Fitting an antibody Fv to a DUF6968 family protein

A surface that mixes charged and nonpolar side chains poses a double problem: a binder must cover the hydrocarbon while finding partners for the polar groups it takes out of water. Our target, a DUF6968 family protein from the Burkholderia cepacia complex, presents such a surface across helix, strand and loop. Nothing here is measured; all structures and effects on binding are computed predictions.

Target sequence: MRKAPMNELRPISHNFSTLVASRNFEFFKDGVSSVILVEVGVPVQDVETIIDLDWRCPVRITDGKLIKVYCAIGVDSYQSLALAFRLVRNILEERAADRGGEIRFLESNSPENLYDC

Starting Fv: VH: EVQLVQSGAEVKKPGESLKISCKGSGYDFVVFYIGWVRQMPGKGLEWMGMINPLDSETYYSEKFKVQVTISADKSISTAYLQWSSLKASDTAMYYCARPIVDSPYALGYWGQGTLVTVSS VL: DIVMTQTPLSLSVTPGQPASISCRSSQSLLDSEGNNLLHWYLQKPGQSPQLLIYEASNRASGVPDRFSGSGSGTDFTLKISRVEAEDVGVYYCMQKIQDPFTFGQGTKVEIK

Co-folded model of the target and the binder:
Amino acid sequence: MRKAPMNELRPISHNFSTLVASRNFEFFKDGVSSVILVEVGVPVQDVETIIDLDWRCPVRITDGKLIKVYCAIGVDSYQSLALAFRLVRNILEERAADRGGEIRFLESNSPENLYDC
Amino acid sequence: EVQLVQSGAEVKKPGESLKISCKGSGYDFVVFYIGWVRQMPGKGLEWMGMINPLDSETYYSEKFKVQVTISADKSISTAYLQWSSLKASDTAMYYCARPIVDSPYALGYWGQGTLVTVSS
Amino acid sequence: DIVMTQTPLSLSVTPGQPASISCRSSQSLLDSEGNNLLHWYLQKPGQSPQLLIYEASNRASGVPDRFSGSGSGTDFTLKISRVEAEDVGVYYCMQKIQDPFTFGQGTKVEIK
């Protein structure tokens, strides 16, 4: 595994340019719902290592006024993209737990329907 | 419900080896780093290092780099902290912790701690 | 290493009164995106640490609104508007902008 020396490499970018996939999730609590938009972007090979470049897959999440870009890091574009979908699930589940509500998609809260199809 | 459950307290003698565990549940274990924090008796908190469970890449505080080994087994969602030869000065409480999603270095989920006592 | 200095080291507070804890870093904790990578933790007696405030001013999930964080760069403050009995314990600030990540020495808060 590669590990970049501190202070010798560029910081990881959070740029989001080209959309790959998106989904409107519903956050539901106490009879009230709101939309959380998740956008997964094209993986970009710009993550510096000692030997070569790794890939980042940007994930942009829009939740009301809050917009934040996360990155999943992988050794190739396939891995970074696969990890991005896993990261989405963890972000949404933690936010729902923090707010005391649940995530839905098409009126379902099952993880299979939310994240796997 | 994200949980980090650590192995039980240990009483050891100097020179013995030890491996303590931290099992994560309620989330996708490989997506988040697991950090280790030491608290010596009556003292404050010290960052020891962390591991990326996906690829087992580890990052150590320089103070602990040669003193402990951090490892993980992602197939059972478990991180480890181990010593090859314990010293009395290793007597401490050891915590594992995972960040919240909104700040990758803000430790929002903590294990219950593992007390390690090393005495003759 | 970034040194984190907390003041006071000990604080005895009458219930219902405010409390304020200062944390000063030897270097700026602002990252290139304008975030202050400074976090506050509470360790209640006999318990694991718990996250109170992340990135200087954001309350963690489940943390009462009597806790607030402020500051930027090198000077940070945690305020408790009305101290309650459950707030006793040791408060730590922590920086995570530069390896090694470091904690302040702690501020013990007691009820008098």
């Amino acid at each position: 595994m590669r590990k970049a020396p501190m202070n010798e490499l560029r910081p990881i970018s959070h740029n989001f340019s080209t959309l790959v996939a998106s989904r409107n999730f519903e956050f539901f609590k106490d009879g009230v719902s709101s939309v959380i938009l998740v956008e997964v972007g094209v993986p970009v090979q710009d993550v510096e290592t000692i030997i070569d470049l790794d890939w980042r897959c940007p994930v942009r999440i829009t939740d009301g006024k809050l917009i934040k870009v996360y990155c999943a890091i992988g050794v190739d574009s396939y891995q970074s993209l696969a990890l991005a979908f896993r990261l989405v699930r963890n972000i949404l589940e933690e936010r729902a737990a923090d707010r005391g509500g649940e995530i839905r998609f098409l009126e379902s809260n099952s993880p299979e329907n939310l994240y796997d199809c | 419900e994200v949980q980090l459950v650590q192995s039980g307290a240990e009483v050891k003698k100097p020179g013995e080896s030890l491996k303590i565990s931290c099992k994560g549940s309620g989330y996708d274990f490989v997506v988040f780093y697991i950090g280790w924090v030491r608290q010596m008796p009556g003292k404050g908190l010290e960052w020891m290092g962390m591991i990326n469970p996906l690829d087992s890449e580890t990052y150590y505080s320089e103070k602990f780099k040669v003193q402990v080994t951090i490892s993980a087994d992602k197939s059972i969602s478990t991180a480890y902290l181990q010593w090859s030869s314990l010293k009395a000065s290793d007597t401490a409480m050891y915590y594992c912790a995972r960040p919240i999603v909104d700040s990758p270095y803000a430790l929002g989920y903590w294990g219950q701690g593992t007390l390690v006592t090393v005495s003759s | 290493d970034i040194v984190m200095t907390q003041t006071p080291l000990s604080l005895s507070v009458t219930p219902g009164q405010p409390a304020s804890i200062s944390c000063r870093s030897s270097q700026s904790l602002l990252d290139s995106e304008g975030n202050n990578l400074l976090h506050w933790y509470l360790q209640k007696p006999g318990q694991s640490p718990q996250l109170l405030i992340y990135e200087a001013s954001n309350r963690a999930s489940g943390v009462p609104d009597r806790f607030s964080g402020s500051g930027s760069g090198t000077d940070f403050t945690l305020k408790i508007s009305r101290v309650e009995a459950e707030d006793v314990g040791v408060y730590y600030c922590m920086q995570k902008i530069q390896d090694p990540f470091t904690f302040g020495q702690g501020t013990k808060v007691e009820i008098k």

Binder residues carry H: for the heavy chain or L: for the light chain, and target residues have no prefix. Numbering is sequential along each chain. Each candidate is compared with the parent sequence, the best design so far.

We first examine H:E57T, in CDR-H2. Predicted binding is diminished by it. The glutamate lies against K3 and hydrogen-bonds to its backbone. Threonine may be too short to do likewise, although the candidate cannot be placed reliably on the target.

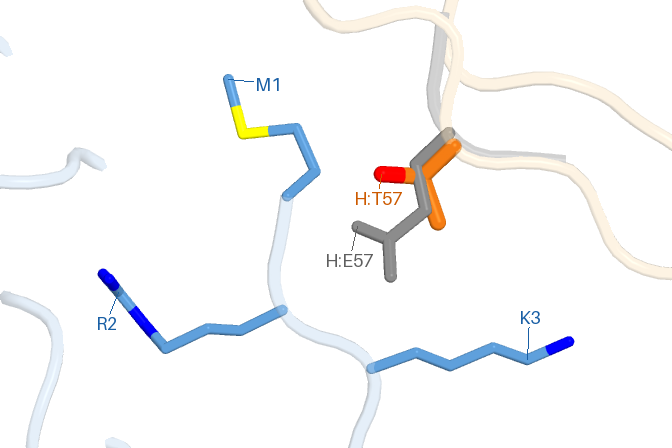
H:E57T is overlaid on the parent's pose, with the old side chain gray, the new one orange, and target M1, R2 and K3 blue. In every panel, a dashed line is a polar contact in that particular model; only those that persist from model to model count as bonds in the text.

In the modelled complex, the neighboring H:T58K candidate binds about as favorably as the parent sequence. Neither side chain keeps a lasting contact with the target. The pose shifts and L:F101 meets L9, but the edit is not kept.

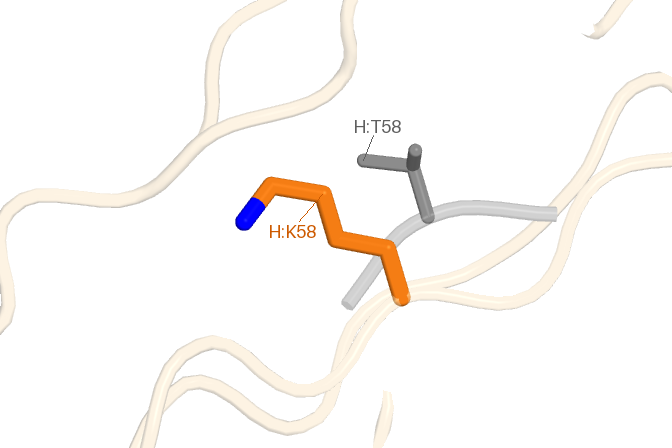
H:T58K is shown with no target residue near enough to draw.

Incorporating H:D102Q, in CDR-H3, is predicted to reduce affinity sharply. The aspartate makes a salt bridge with R95, a hydrogen bond to Y70 and a backbone hydrogen bond to K68. Glutamine is neutral and longer, so it probably suits this polar cluster poorly, though its pose is uncertain.

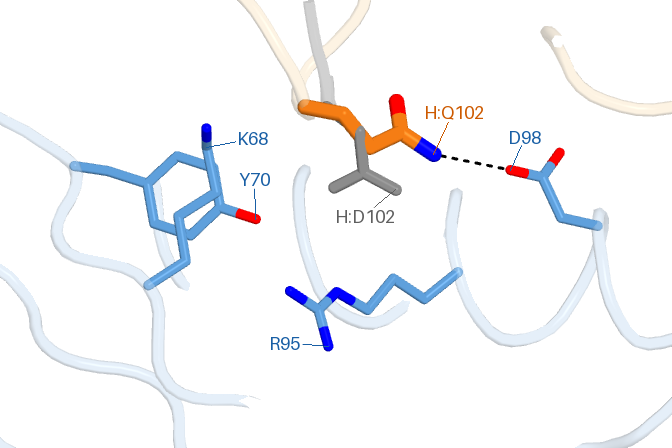
H:D102Q is shown with target K68, Y70, R95 and D98.

With L:D99V, in CDR-L3, the computed interaction is greatly reinforced. The aspartate rests against M6; after a shift in pose, the valine rests against L9, as does L:F101. Replacing a charge with hydrocarbon plausibly makes this nonpolar part of the target loop easier to bury. This candidate becomes the parent sequence.

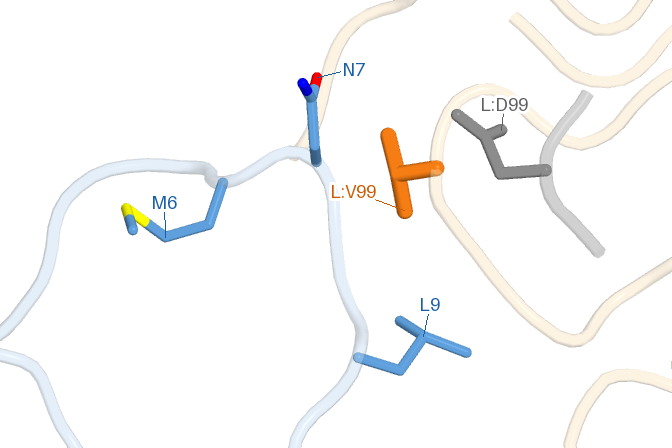
L:D99V appears beside target M6, N7 and L9.

Within CDR-H1, the H:Y27L edit greatly decreases predicted affinity. The tyrosine only grazes N90, and the leucine candidate has no dependable pose. So slight a contact does not explain the loss; perhaps the ring supports the shape of its own loop.

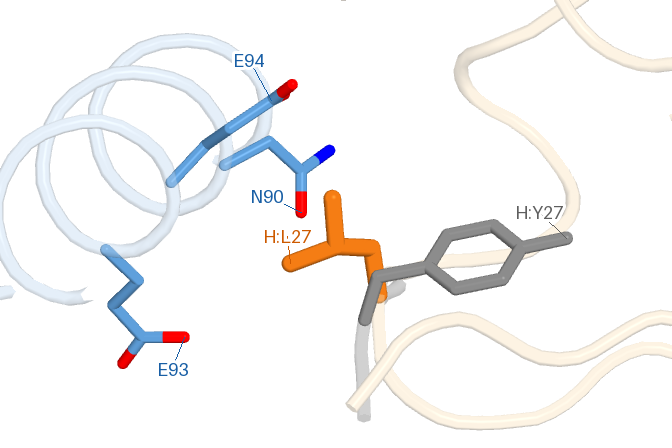
H:Y27L is shown near target N90, E93 and E94.

Next we examine H:F32L, in the same loop. Modelled binding is weakened by it. Phenylalanine sits against N90, which leucine scarcely reaches. The pose moves, adding salt bridges from H:D102 to R95 and L:E55 to K68, but costing H:Y109 its packing against E94 and L:E33 its hydrogen bonds to H14. The broad ring may help seat the binder on the helix.

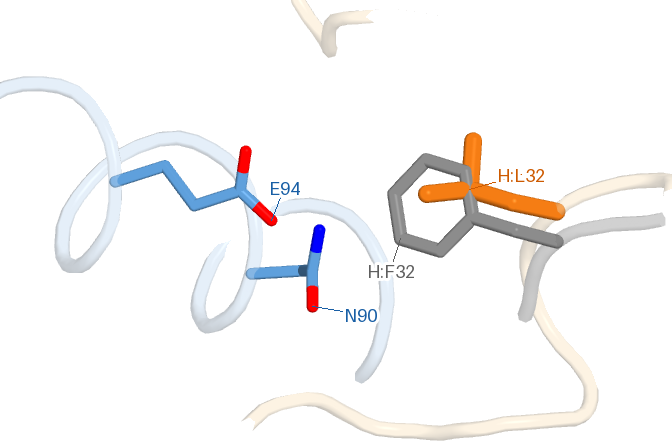
H:F32L appears with target N90 and E94.

In the computed complex, the L:F101L candidate binds less favorably than the parent sequence. This CDR-L3 phenylalanine lies against L9, whereas leucine only brushes it. Both are nonpolar, so size or shape probably makes the difference.

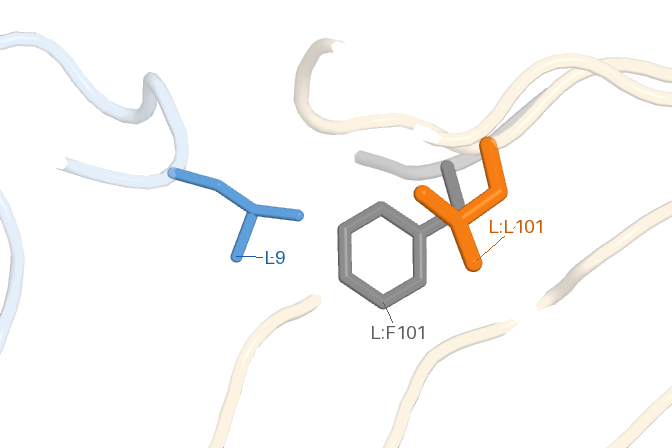
L:F101L is shown beside target L9.

Incorporating H:V31L, in CDR-H1, is expected to boost affinity. Valine contacts R86 and L87 on the helix, and leucine keeps both while extending to N90. Elsewhere H:V101 gains Y70, while packing is lost between H:L54 and L83 and from H:V101 and H:Y109 to E94. The longer nonpolar reach seems to outweigh those losses, and the edit joins L:D99V in the parent sequence.

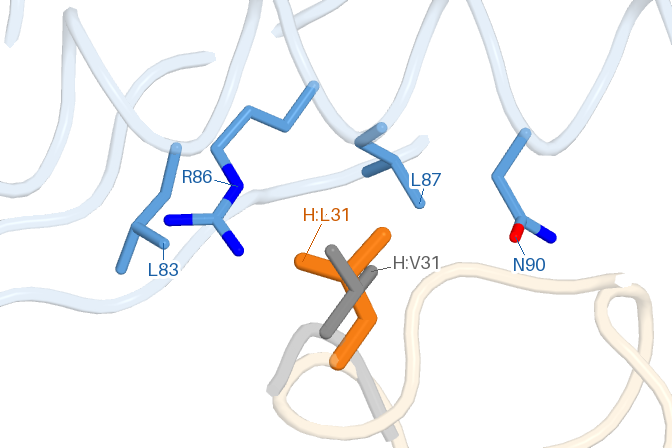
H:V31L is shown with target L83, R86, L87 and N90.

Owing to L:K96T, in CDR-L3, the predicted interaction is strengthened. Both residues make only glancing contact with L9, so the effect is probably indirect. H:Y59 now rests against N7, H:Y60 makes a backbone hydrogen bond to it, and L:E33 settles against H14, while L:V99 loses a backbone hydrogen bond with N7. The smaller, neutral side chain may permit this adjustment. The edit is carried forward.

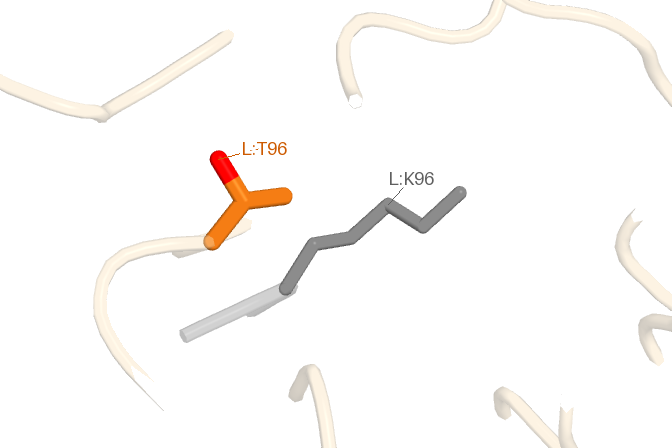
L:K96T appears with no target residue close enough to draw.

Within CDR-H3, the H:Y105G edit lowers computed affinity. Tyrosine leans on L9, whereas glycine holds no stable contact. The H:Y59 and H:Y60 contacts with N7 also go, as does the hydrogen bond from H:Y109 to E94. Removing the ring probably uncovers L9 and may loosen the binder's loop.

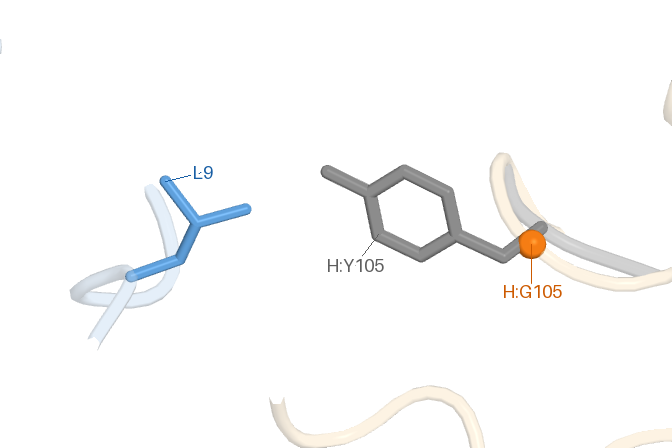
H:Y105G is shown beside target L9.

Now consider L:F101G. Predicted binding is diminished by it. Glycine gives up the ring's contact with L9, and N7 exchanges H:Y59 and H:Y60 for a backbone hydrogen bond with L:V99. Together with the leucine result, this suggests that the position needs a large nonpolar surface.

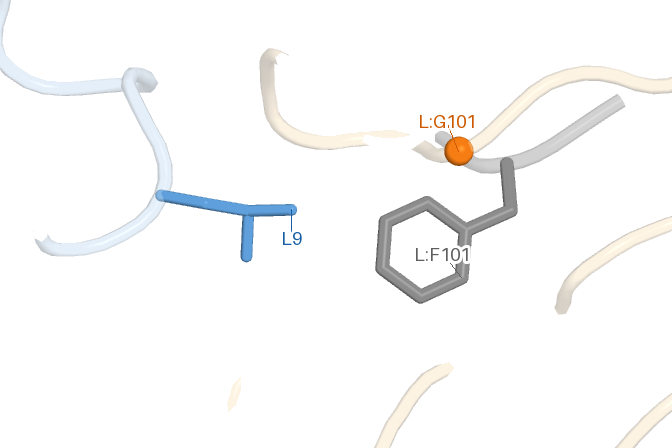
L:F101G appears with target L9.

In the modelled complex, the H:V101W candidate binds far less favorably than the parent sequence. This CDR-H3 valine fits against Y70 and I91. Tryptophan touches these and also E94 and R95, but H:D102 loses its packing against K68, and H:Y59 against N7. The bulky indole may crowd its neighbors, so touching more of the target need not mean fitting it better.

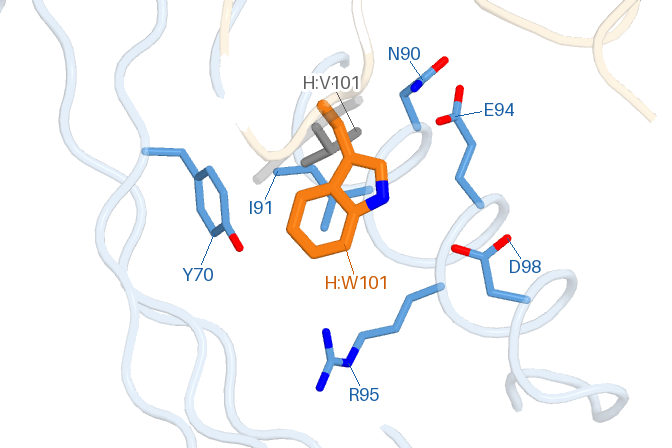
H:V101W is shown among target residues including Y70, I91, E94 and R95.

Introducing H:M50V, in CDR-H2, is predicted to reduce affinity. Methionine and valine both merely skim L9, so direct contact does not explain the result. Elsewhere L:V99 gains E8 and H:Y109 loses its hydrogen bond to E94, hinting at an indirect effect.

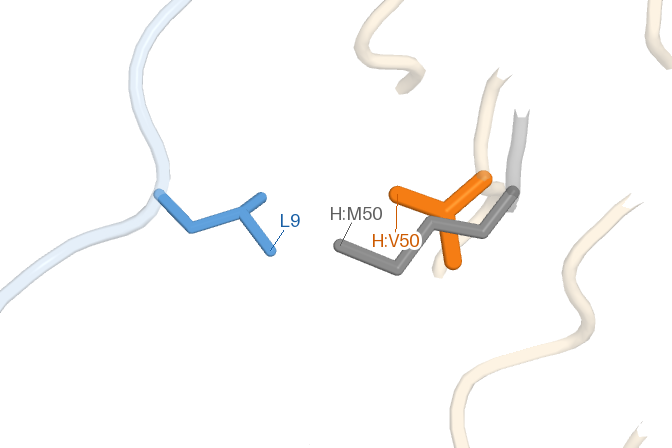
H:M50V appears near target L9.

With H:L31Q, the computed interaction is undermined. Leucine spans R86, L87 and N90; glutamine keeps only L87 of these and hydrogen-bonds to the backbone of L83. H:L54 and H:Y109 regain their packing against L83 and E94, but apparently neither this nor the new bond makes up for leucine's nonpolar coverage.

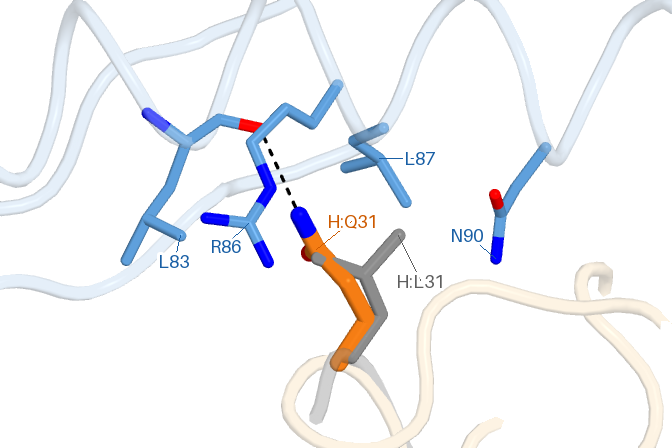
H:L31Q is shown with target L83, R86, L87 and N90.

The best design of the series combines L:D99V, H:V31L and L:K96T. It is predicted to bind far better than the starting Fv, and its interface is modelled with confidence.

Final Fv: VH: EVQLVQSGAEVKKPGESLKISCKGSGYDFVLFYIGWVRQMPGKGLEWMGMINPLDSETYYSEKFKVQVTISADKSISTAYLQWSSLKASDTAMYYCARPIVDSPYALGYWGQGTLVTVSS VL: DIVMTQTPLSLSVTPGQPASISCRSSQSLLDSEGNNLLHWYLQKPGQSPQLLIYEASNRASGVPDRFSGSGSGTDFTLKISRVEAEDVGVYYCMQTIQVPFTFGQGTKVEIK

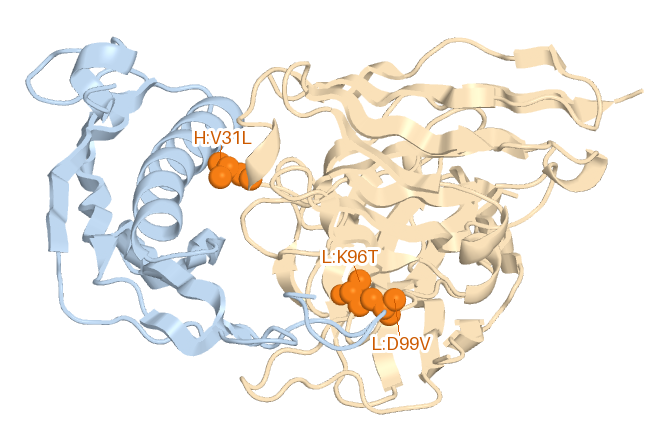
The whole final complex shows the target in pale blue, the binder in pale orange, and side chains that differ from the start as orange spheres.

What does this target want from a binder? Around L9, the predictions favor nonpolar and aromatic cover from L:V99, L:F101 and H:Y105, with threonine preferred to lysine at L:96 and with H:Y59 and H:Y60 meeting N7. On the helix they favor leucine at H:31, aromatic rings at H:27 and H:32, and a compact valine at H:101 against I91 and the strand residue Y70. Among polar positions they favor keeping H:D102, which bonds to K68 and Y70, and H:E57, which pairs with R10 in the final model. Salt bridges from H:D28 to R86 and H:R98 to E94 are present in both the starting and final models, though no edit tests them.

The predictions argue against an acid at L:99, glutamine at H:31, great bulk at H:101, shortening H:M50, trimming the aromatic rings, or neutralizing H:E57 or H:D102.